# Antibody variants against a Streptomyces CdiI domain protein

The target is a CdiI C-terminal domain-containing protein from Streptomyces, and the sequence used may be just one domain of it.

Target sequence: MDLSFWTLAYYSRSWERALRELEASENSTSCLISSITDPETANFIFCWPIYREGEAVHVQNSIIFLDGLEEEFNPQEPWRYVEARSLVDEDGNQISEWSTTISEVRRFRESIGGQ

The binder is an antibody Fv with these starting sequences: VH: QVQLQQSGPRLVRPSQTLSLTCAISGDSITKKHTFWNWIRQSPSRGLEWLGYTVYNGRWINDYAVSVKSRITVNPDTSRNQFTLQLNSVTPEDTALYYCARFRGTQSFQYWGQGTLVTVSS VL: QSALTQPASVSGSPGQSITISCTGTSSDIGGFNYVSWYQQHPDKAPKVLLYYVNVRASGVSSRFSGSKSGNTASLTISGLQAEDQADYHCSSYDGNDTWVFGGGTKLTVL

Predicted structure:
């Protein structure tokens, strides 16, 4: 987590908002910005796409390209920039993925966003 | 299987341009989230990242500050290869040059065989 | 002058464990989890061992493990073997769309 652009408080608010997106429906996608530098000079940022399928939640590692976006990058809605979940990459290698439950996600969100 | 095959001259005179080519097999140079890099190695500086090209609907480049004024990395989609051009070389540019693929967040997983370039009169 | 600091050399005997450190700043190792380790035998290209601090690349022995605390990343090789004799390099993303490397560590197996 880079702190040169966002403060810890900004990451916490961003993550809390993004995790709330998963509670809206049983089949939803969100994204946590894991590290961000100045979007006016960076070519990309790092993120954790999050895919909910019922009670199951899957988390991957990815990047968001900032160059070539049709509109200005909106860090408050990072889920708009993630692709559909895939289990294999274009090389046929398994994509690294961590899995958990929506209950665990809710517990984590409460731990970072307060009560 | 992805393979990177390097070619180019091994001796370059000071003030000339160093040019190296990296041919890609088993992968496409336009594969998304895939960065095509040049890295060099010398006894005095160890491994040193030089720059990349990456395709995301158009070609995006970035370069190390130390060489930014002299370097170009160019893709060639028709030949599925990319090149390093380093202008105005000095003996300090003598190094073992590698091309390498960086995909998404998985680090430099594939490397070319290396080309030792000597800059000398 | 490398951006990341590694010891110039380390040594160990077969069967022992050794640890190689890689120290950076809050702008690279401290700010990102995109730390990687490479093994390089003589006259060969570097081979990735670990990425994401502690994720082993495909086909890499479980004897190689990684960790990070603050601005320092560590590579641990357990059950040292003769073929582990090589140079080891760390790298990190530095937040300016660039990568930085350590100066390298020569591991000697006695």
């Amino acid at each position: 987590m880079d702190l040169s652009f966002w403060t810890l408080a900004y990451y916490s608010r961003s993550w809390e908002r993004a995790l709330r997106e998963l509670e809206a429906s049983e089949n939803s996608t969100s994204c946590l910005i894991s590290s961000i530098t100045d979007p006016e000079t960076a070519n990309f940022i790092f993120c954790w796409p999050i895919y909910r399928e019922g009670e199951a939640v899957h988390v991957q590692n990815s990047i968001i390209f900032l160059d070539g976006l049709e509109e200005e990058f909106n860090p408050q809605e990072p889920w708009r920039y993630v692709e559909a979940r895939s289990l294999v990459d274009e090389d046929g290698n398994q994509i690294s993925e961590w899995s958990t439950t929506i209950s665990e996600v809710r517990r984590f969100r409460e731990s970072i966003g307060g009560q | 299987q992805v393979q990177l095959q390097q070619s180019g001259p091994r001796l370059v005179r000071p003030s000339q341009t160093l040019s190296l080519t990296c041919a890609i097999s088993g992968d496409s140079i336009t594969k998304k989230h895939t960065f095509w890099n040049w890295i060099r190695q010398s006894p005095s500086r160890g491994l040193e990242w030089l720059g990349y090209t990456v395709y995301n609907g158009r070609w995006i480049n970035d370069y190390a500050v130390s060489v930014k004024s002299r370097i170009t990395v160019n893709p060639d989609t028709s030949r599925n290869q990319f090149t390093l051009q380093l202008n105005s070389v000095t003996p300090e540019d003598t190094a073992l040059y590698y091309c390498a693929r960086f995909r998404g967040t998985q680090s430099f997983q594939y490397w070319g065989q290396g080309t030792l370039v000597t800059v000398s009169s | 002058q490398s951006a990341l600091t590694q010891p110039a050399s380390v040594s160990g005997s077969p069967g022992q464990s050794i640890t190689i450190s890689c120290t950076g700043t809050s702008s690279d190792i401290g700010g990102f989890n995109y730390v990687s380790w490479y093994q390089q035998h003589p006259d060969k290209a570097p081979k990735v061992l670990l990425y994401y601090v502690n994720v082993r690349a495909s086909g890499v022995s479980s004897r190689f493990s990684g960790s990070k605390s603050g601005n320092t990343a560590s590579l641990t090789i357990s059950g040292l073997q003769a073929e582990d004799q090589a140079d080891y390099h760390c790298s990190s993303y530095d937040g300016n769309d660039t990568w930085v490397f350590g100066g390298g560590t020569k591991l000697t197996v006695l």

The target's site combines strands bearing hydrophobic F44, F46, I63 and F65 with loops carrying polar N43 and acidic D67, E83, D89, E90 and D91. Numbering runs sequentially along each chain. Antibody residues are marked heavy-chain or light-chain, and unmarked residues belong to the target. All structures and binding effects here are computed, not measured.

## Light-chain G31→E/F32→M

Light-chain G31 makes a backbone hydrogen bond to M1, and light-chain F32 rests against S35 and F46. What happens when they become glutamate and methionine?

Predicted binding is about the same, so the starting design remains the current lead. The bond to M1, which needs no side chain, survives. Methionine loses S35 but still reaches F46, which may be enough to stand in for the ring.

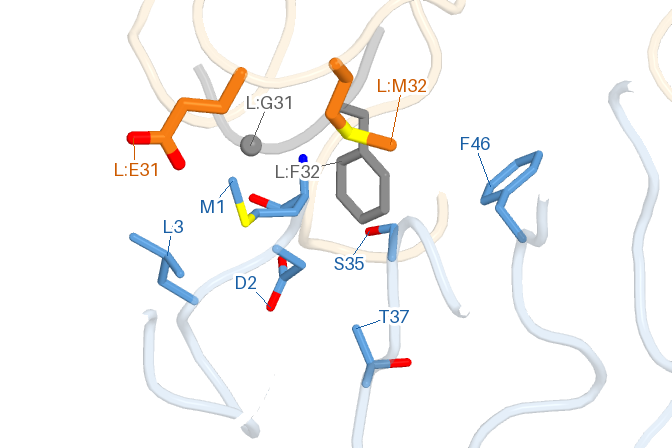
Light-chain G31→E/F32→M, with old side chains gray, new ones orange, and target residues including M1, S35 and F46 blue. Each close-up shows one of several predicted models, with close polar atoms joined by dashes; some don't hold up in repeat predictions, and the text doesn't count them.

## Light-chain Y34→L

Light-chain Y34 leans on F46. How does leucine fare in its place?

The calculation has no real preference, and tyrosine stays. Leucine also meets F46, suggesting that this contact needs a hydrophobic surface but not necessarily an aromatic one.

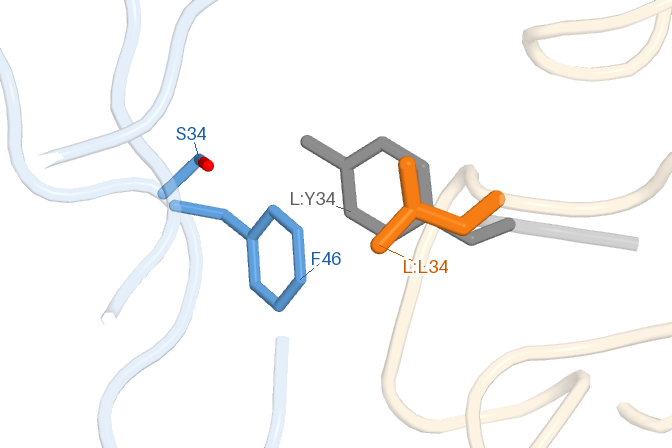
Light-chain Y34→L with target S34 and F46.

## Heavy-chain I60→L

Heavy-chain I60 lies against N43, F65 and D67. Does switching to its isomer, leucine, matter?

The mutant is predicted to bind better and becomes the current lead. Leucine touches the same residues, while the backbone of neighboring heavy-chain N61 gains a hydrogen bond to N43. Moving the side-chain branch away from the backbone may let this version of the loop settle more comfortably.

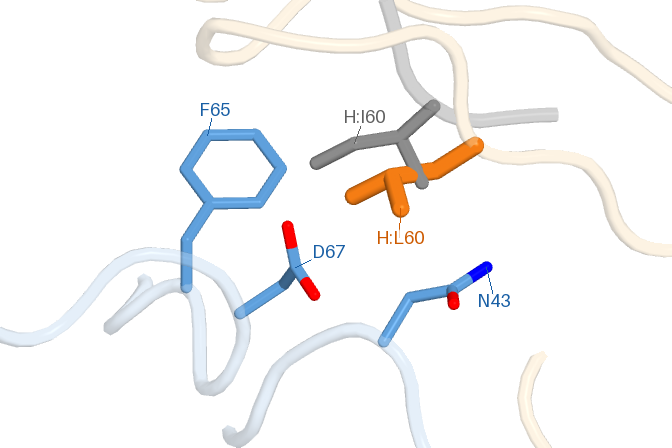
Heavy-chain I60→L with target N43, F65 and D67.

## Heavy-chain R101→N/light-chain Y52→R

Heavy-chain R101 forms a salt bridge with D91, and light-chain Y52 contacts N61 and S96. What do asparagine and arginine, respectively, do here?

Together they are predicted to weaken binding, and neither is kept. Asparagine has no lasting contact with the target. The new arginine touches N61 and hydrogen-bonds to S96, while light-chain Y34 parts from N61. Losing the salt bridge is a plausible cost, though either replacement could be responsible.

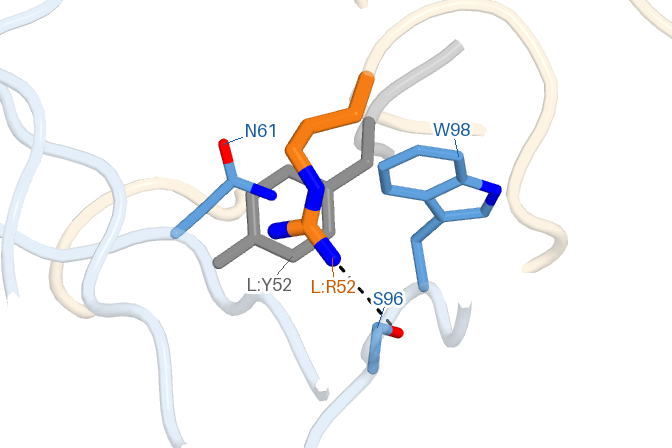
Light-chain Y52→R with target N61, S96 and W98.

## Light-chain Y93→G

Light-chain Y93 sits against F46. What if glycine removes its side chain?

Predicted binding hardly changes, and the current lead stands. Glycine makes no steady contact, but hydrogen bonds appear from heavy-chain Q109 to N93 and from light-chain Y51 to the Q94 backbone. Heavy-chain D27 also no longer sits near the like-charged D91. These shifts may offset the missing ring.

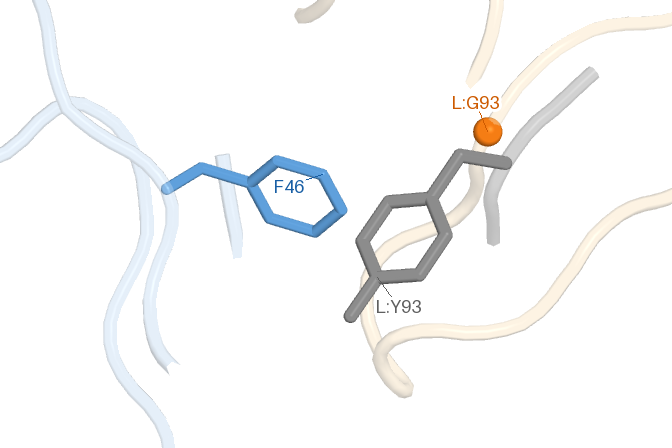
Light-chain Y93→G with target F46.

## Heavy-chain L60→I/T105→L

Heavy-chain L60 touches N43, F65 and D67, while heavy-chain T105 touches F46, N61 and S62. What follows from returning the first to isoleucine and making the second leucine?

The calculation disfavors the pair, so it is dropped. Isoleucine keeps the same partners, and the new leucine meets F46 and I63. The hydrogen bond from heavy-chain N61 to N43 disappears, as does the salt bridge from heavy-chain K31 to D91. Undoing the earlier gain probably contributes, leaving the new leucine's own effect unclear.

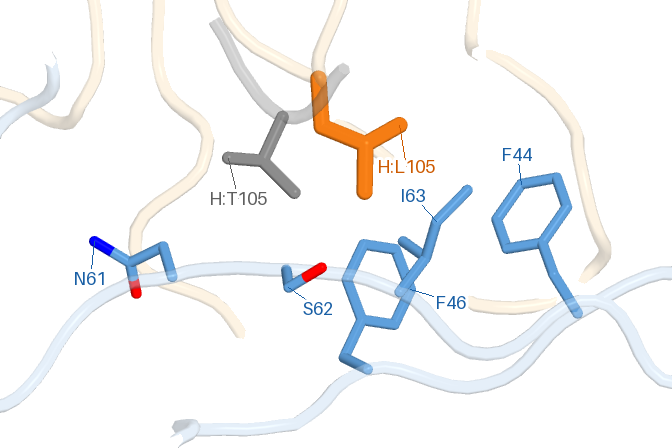
Heavy-chain T105→L with target F46, N61, S62 and I63.

## Heavy-chain G104→P

Heavy-chain G104, in CDR-H3, has no persistent target contact. What does proline do there?

Proline is predicted to stabilize the complex and joins the current lead. Its ring rests on I63. New hydrogen bonds link heavy-chain Q106 to D91 and the light-chain G31 backbone to D2 and S35, although heavy-chain T105 leaves F46 and N61, and heavy-chain K31 loses its salt bridge. Proline probably adds hydrophobic contact while restraining a flexible loop.

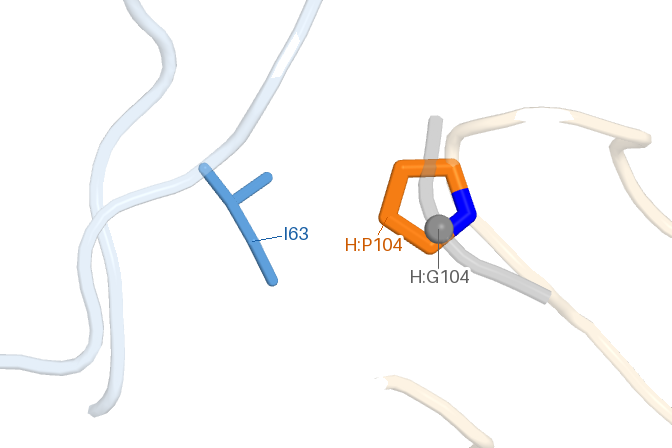
Heavy-chain G104→P with target I63.

## Heavy-chain Y52→K/light-chain N33→W

Heavy-chain Y52 hydrogen-bonds to N43, and light-chain N33 just grazes W48. How do lysine and tryptophan compare?

Predicted binding is far weaker, and both are discarded. Tryptophan lies against W48, but lysine only brushes N43 and F44. Heavy-chain N61 also loses its bond to N43, though heavy-chain D62 gains one. Disruption around N43 may outweigh the added packing, but a cost from the bulky tryptophan cannot be excluded.

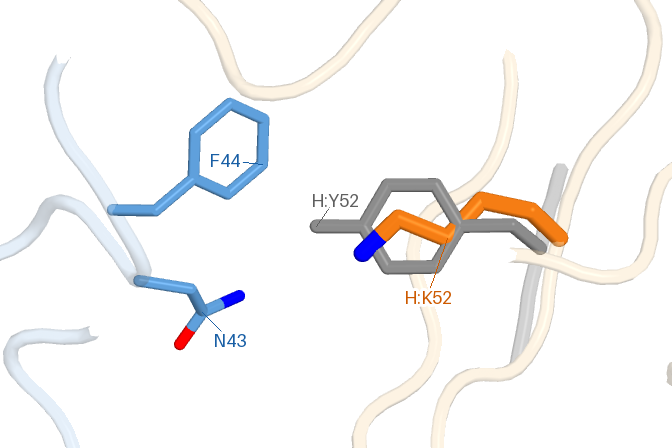
Heavy-chain Y52→K with target N43 and F44.

## Heavy-chain K32→H/R101→Y

Heavy-chain K32 forms a salt bridge with E83 and touches E90, while heavy-chain R101 pairs with D91. What if they become histidine and tyrosine?

This mutant is predicted to bind worse and is set aside. Both salt bridges give way to hydrogen bonds with the same acids. Heavy-chain K31 regains D91, but light-chain D97 loses contacts with N43. Largely neutral side chains probably complement these acidic loops less well than positive ones.

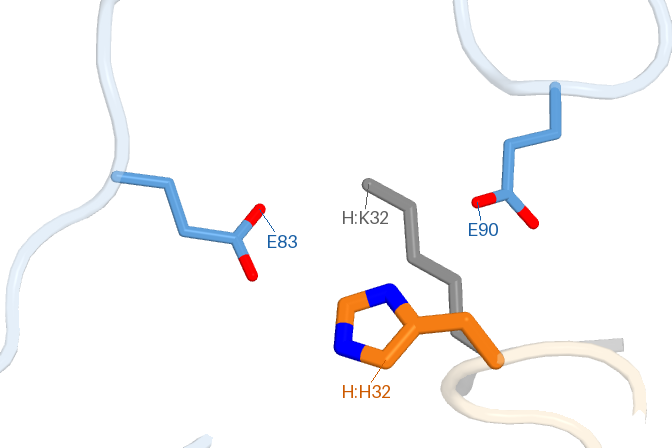
Heavy-chain K32→H with target E83 and E90.

## Heavy-chain K32→R

And if heavy-chain K32, paired with E83 and touching E90, becomes arginine?

The prediction is essentially unchanged, so lysine remains. Arginine forms salt bridges with both E83 and E90, while light-chain G31 loses its backbone bond to M1. With positive charge already present, a further salt bridge may add little.

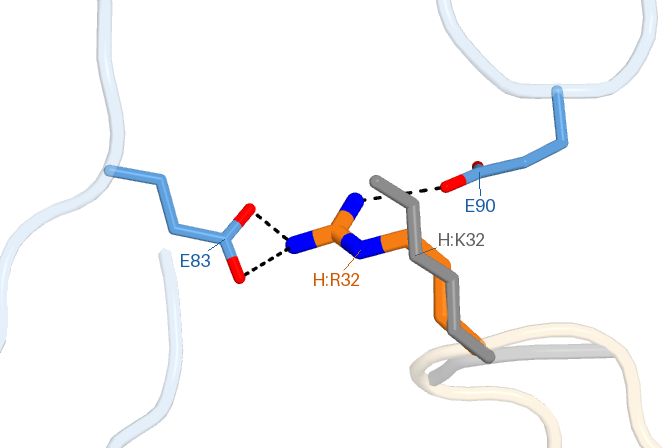
Heavy-chain K32→R with target E83 and E90.

## Light-chain V55→Q

Light-chain V55 touches S96. What is the effect of a polar glutamine?

It is predicted to bind about equally well and is not adopted. Glutamine hydrogen-bonds to S96, and the light-chain G95 backbone loses a bond to T37. The exchange of contacts appears roughly even.

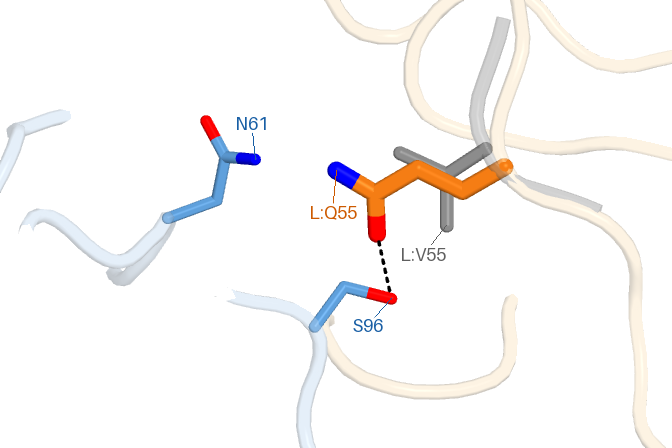
Light-chain V55→Q with target N61 and S96.

## Heavy-chain F35→Y

Heavy-chain F35 nestles among F44, I63 and F65. What does adding a hydroxyl to make tyrosine do?

The replacement is predicted to destabilize the complex greatly, so phenylalanine stays. Tyrosine keeps F44 and F65 but loses I63. Heavy-chain V54 and heavy-chain N56 both leave F65, and heavy-chain R58 loses its salt bridge to D67. The hydroxyl probably fits poorly in this hydrophobic cluster and displaces the neighboring loop.

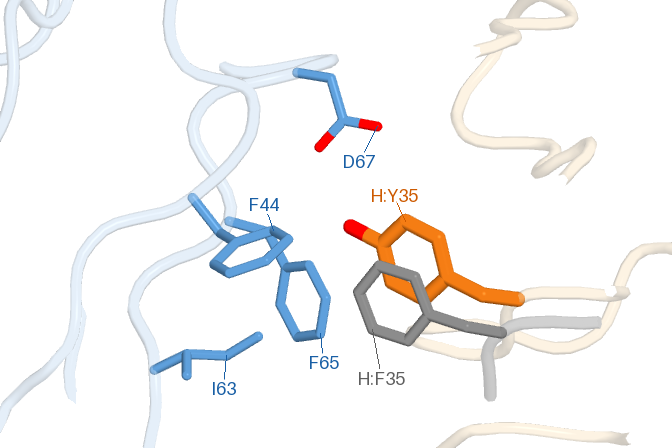
Heavy-chain F35→Y with target F44, I63, F65 and D67.

## Heavy-chain N56→Y/light-chain Y52→H

Heavy-chain N56 touches F65 and hydrogen-bonds to the D67 backbone, while light-chain Y52 meets F46 and N61. How does a mutant with tyrosine and histidine fare?

It is strongly disfavored by the calculation and goes no further. The new tyrosine contacts F65 and D67 without the backbone bond, and histidine trades the old packing for a hydrogen bond to S96. Bonds from heavy-chain Q106 to D91 and from light-chain G31 to D2 and S35 also vanish. Such scattered losses suggest a shifted interface, which either replacement could cause.

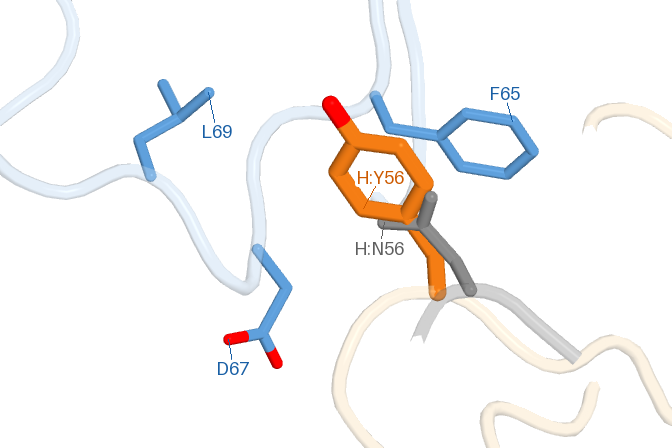
Heavy-chain N56→Y with target F65, D67 and L69.

## Heavy-chain Y55→L/G57→S

Neither heavy-chain Y55 nor heavy-chain G57 steadily touches the target. What comes of leucine and serine at these CDR-H2 positions?

Predicted binding is stronger, and both enter the current lead. Leucine makes no lasting contact, but serine hydrogen-bonds to D67 through backbone and side chain, and also to the G68 backbone. Heavy-chain N56 gains a bond to D67, and heavy-chain R58 swaps its salt bridge there for a backbone hydrogen bond. This network probably explains the gain, though leucine may help shape the loop.

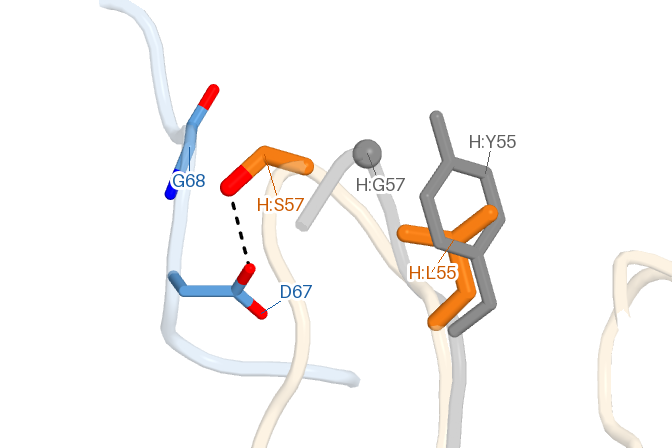
Heavy-chain Y55→L/G57→S with target D67 and G68.

## Light-chain F32→L

Light-chain F32 now spans D2, S35, T37 and F46. What happens with leucine?

Leucine is predicted to weaken binding and is not retained. It settles against M1 instead, and light-chain G31 loses its bonds to D2 and S35. Reach may matter more than aromaticity, since the longer methionine kept F46 and was tolerated, albeit alongside another replacement in an earlier design.

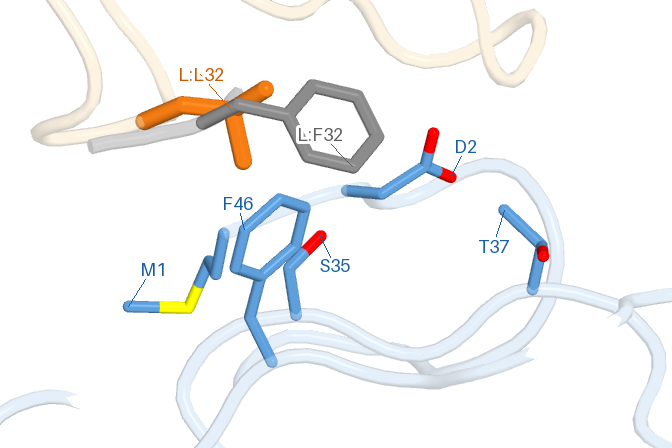
Light-chain F32→L with target M1, D2, S35, T37 and F46.

## Light-chain S27→Y

Light-chain S27 only skims D2. Does a much larger tyrosine change anything?

Predicted binding stays about level, and serine is kept. Tyrosine makes only glancing contact with D2 and S4, so the position is probably too peripheral for the bulk to count.

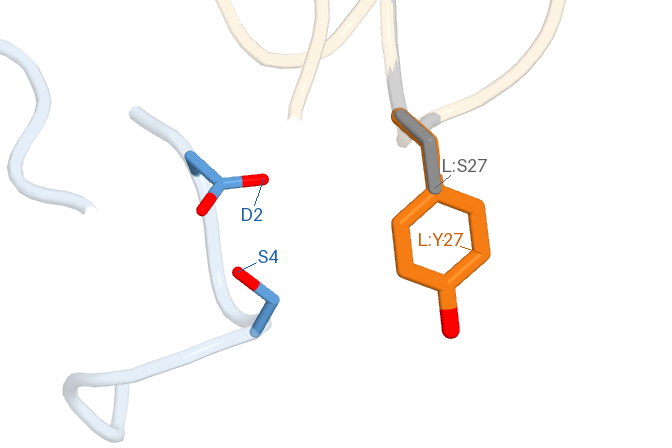
Light-chain S27→Y with target D2 and S4.

## Heavy-chain L60→I

Heavy-chain L60 still lies against N43, F65 and D67. What does restoring isoleucine do in the current lead?

The calculation rates the two about alike, and leucine stays. Isoleucine has the same partners, though heavy-chain R58 loses its backbone bond to D67. Leucine's earlier advantage seems to depend on its surroundings, which have since changed.

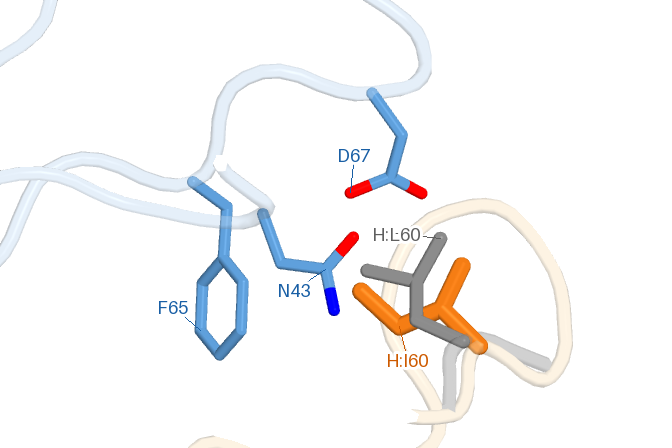
Heavy-chain L60→I with target N43, F65 and D67.

## The resulting design

The best design overall carries heavy-chain Y55→L/G57→S/I60→L/G104→P with the light chain unchanged. It is predicted to bind far better than the start, and its interface is modelled with confidence.

Final sequences: VH: QVQLQQSGPRLVRPSQTLSLTCAISGDSITKKHTFWNWIRQSPSRGLEWLGYTVLNSRWLNDYAVSVKSRITVNPDTSRNQFTLQLNSVTPEDTALYYCARFRPTQSFQYWGQGTLVTVSS VL: QSALTQPASVSGSPGQSITISCTGTSSDIGGFNYVSWYQQHPDKAPKVLLYYVNVRASGVSSRFSGSKSGNTASLTISGLQAEDQADYHCSSYDGNDTWVFGGGTKLTVL

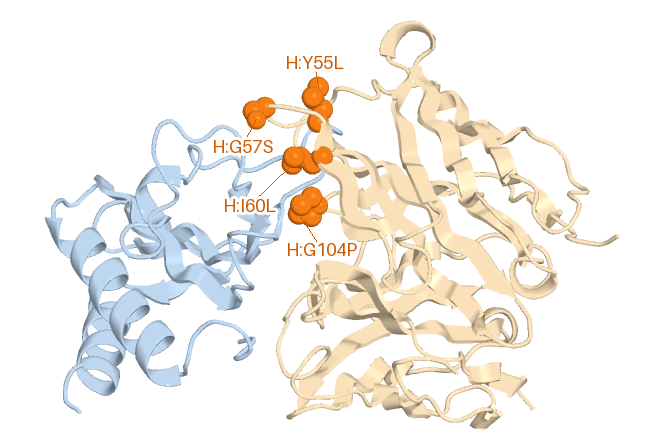
The whole final complex, with the target pale blue, the binder pale orange, and side chains that differ from the start as orange spheres.

## What does this target want from a binder?

Over the strands, the predictions favor closely fitting hydrophobic side chains: heavy-chain F35 among F44, I63 and F65, heavy-chain P104 on I63, and a residue at light-chain position 32 long enough to reach F46. At heavy-chain position 60, leucine matches or beats isoleucine, depending on context.

Along the loops, they favor positive charge and hydrogen bonding. Lysine or arginine at heavy-chain position 32 faces E83, heavy-chain R101 pairs with D91, and heavy-chain Y52 bonds to N43. Small polar residues, heavy-chain N56 and heavy-chain S57, engage D67. Most of this evidence comes from paired replacements, so individual contributions are uncertain.

The replacements tried at light-chain positions 27, 34, 55 and 93 make little predicted difference. The calculations argue against a hydroxyl on heavy-chain F35 and leucine at light-chain position 32. They also disfavor the mutants that remove positive charge opposite the acidic loops or disturb the hydrogen bonds from heavy-chain Y52 and heavy-chain N56.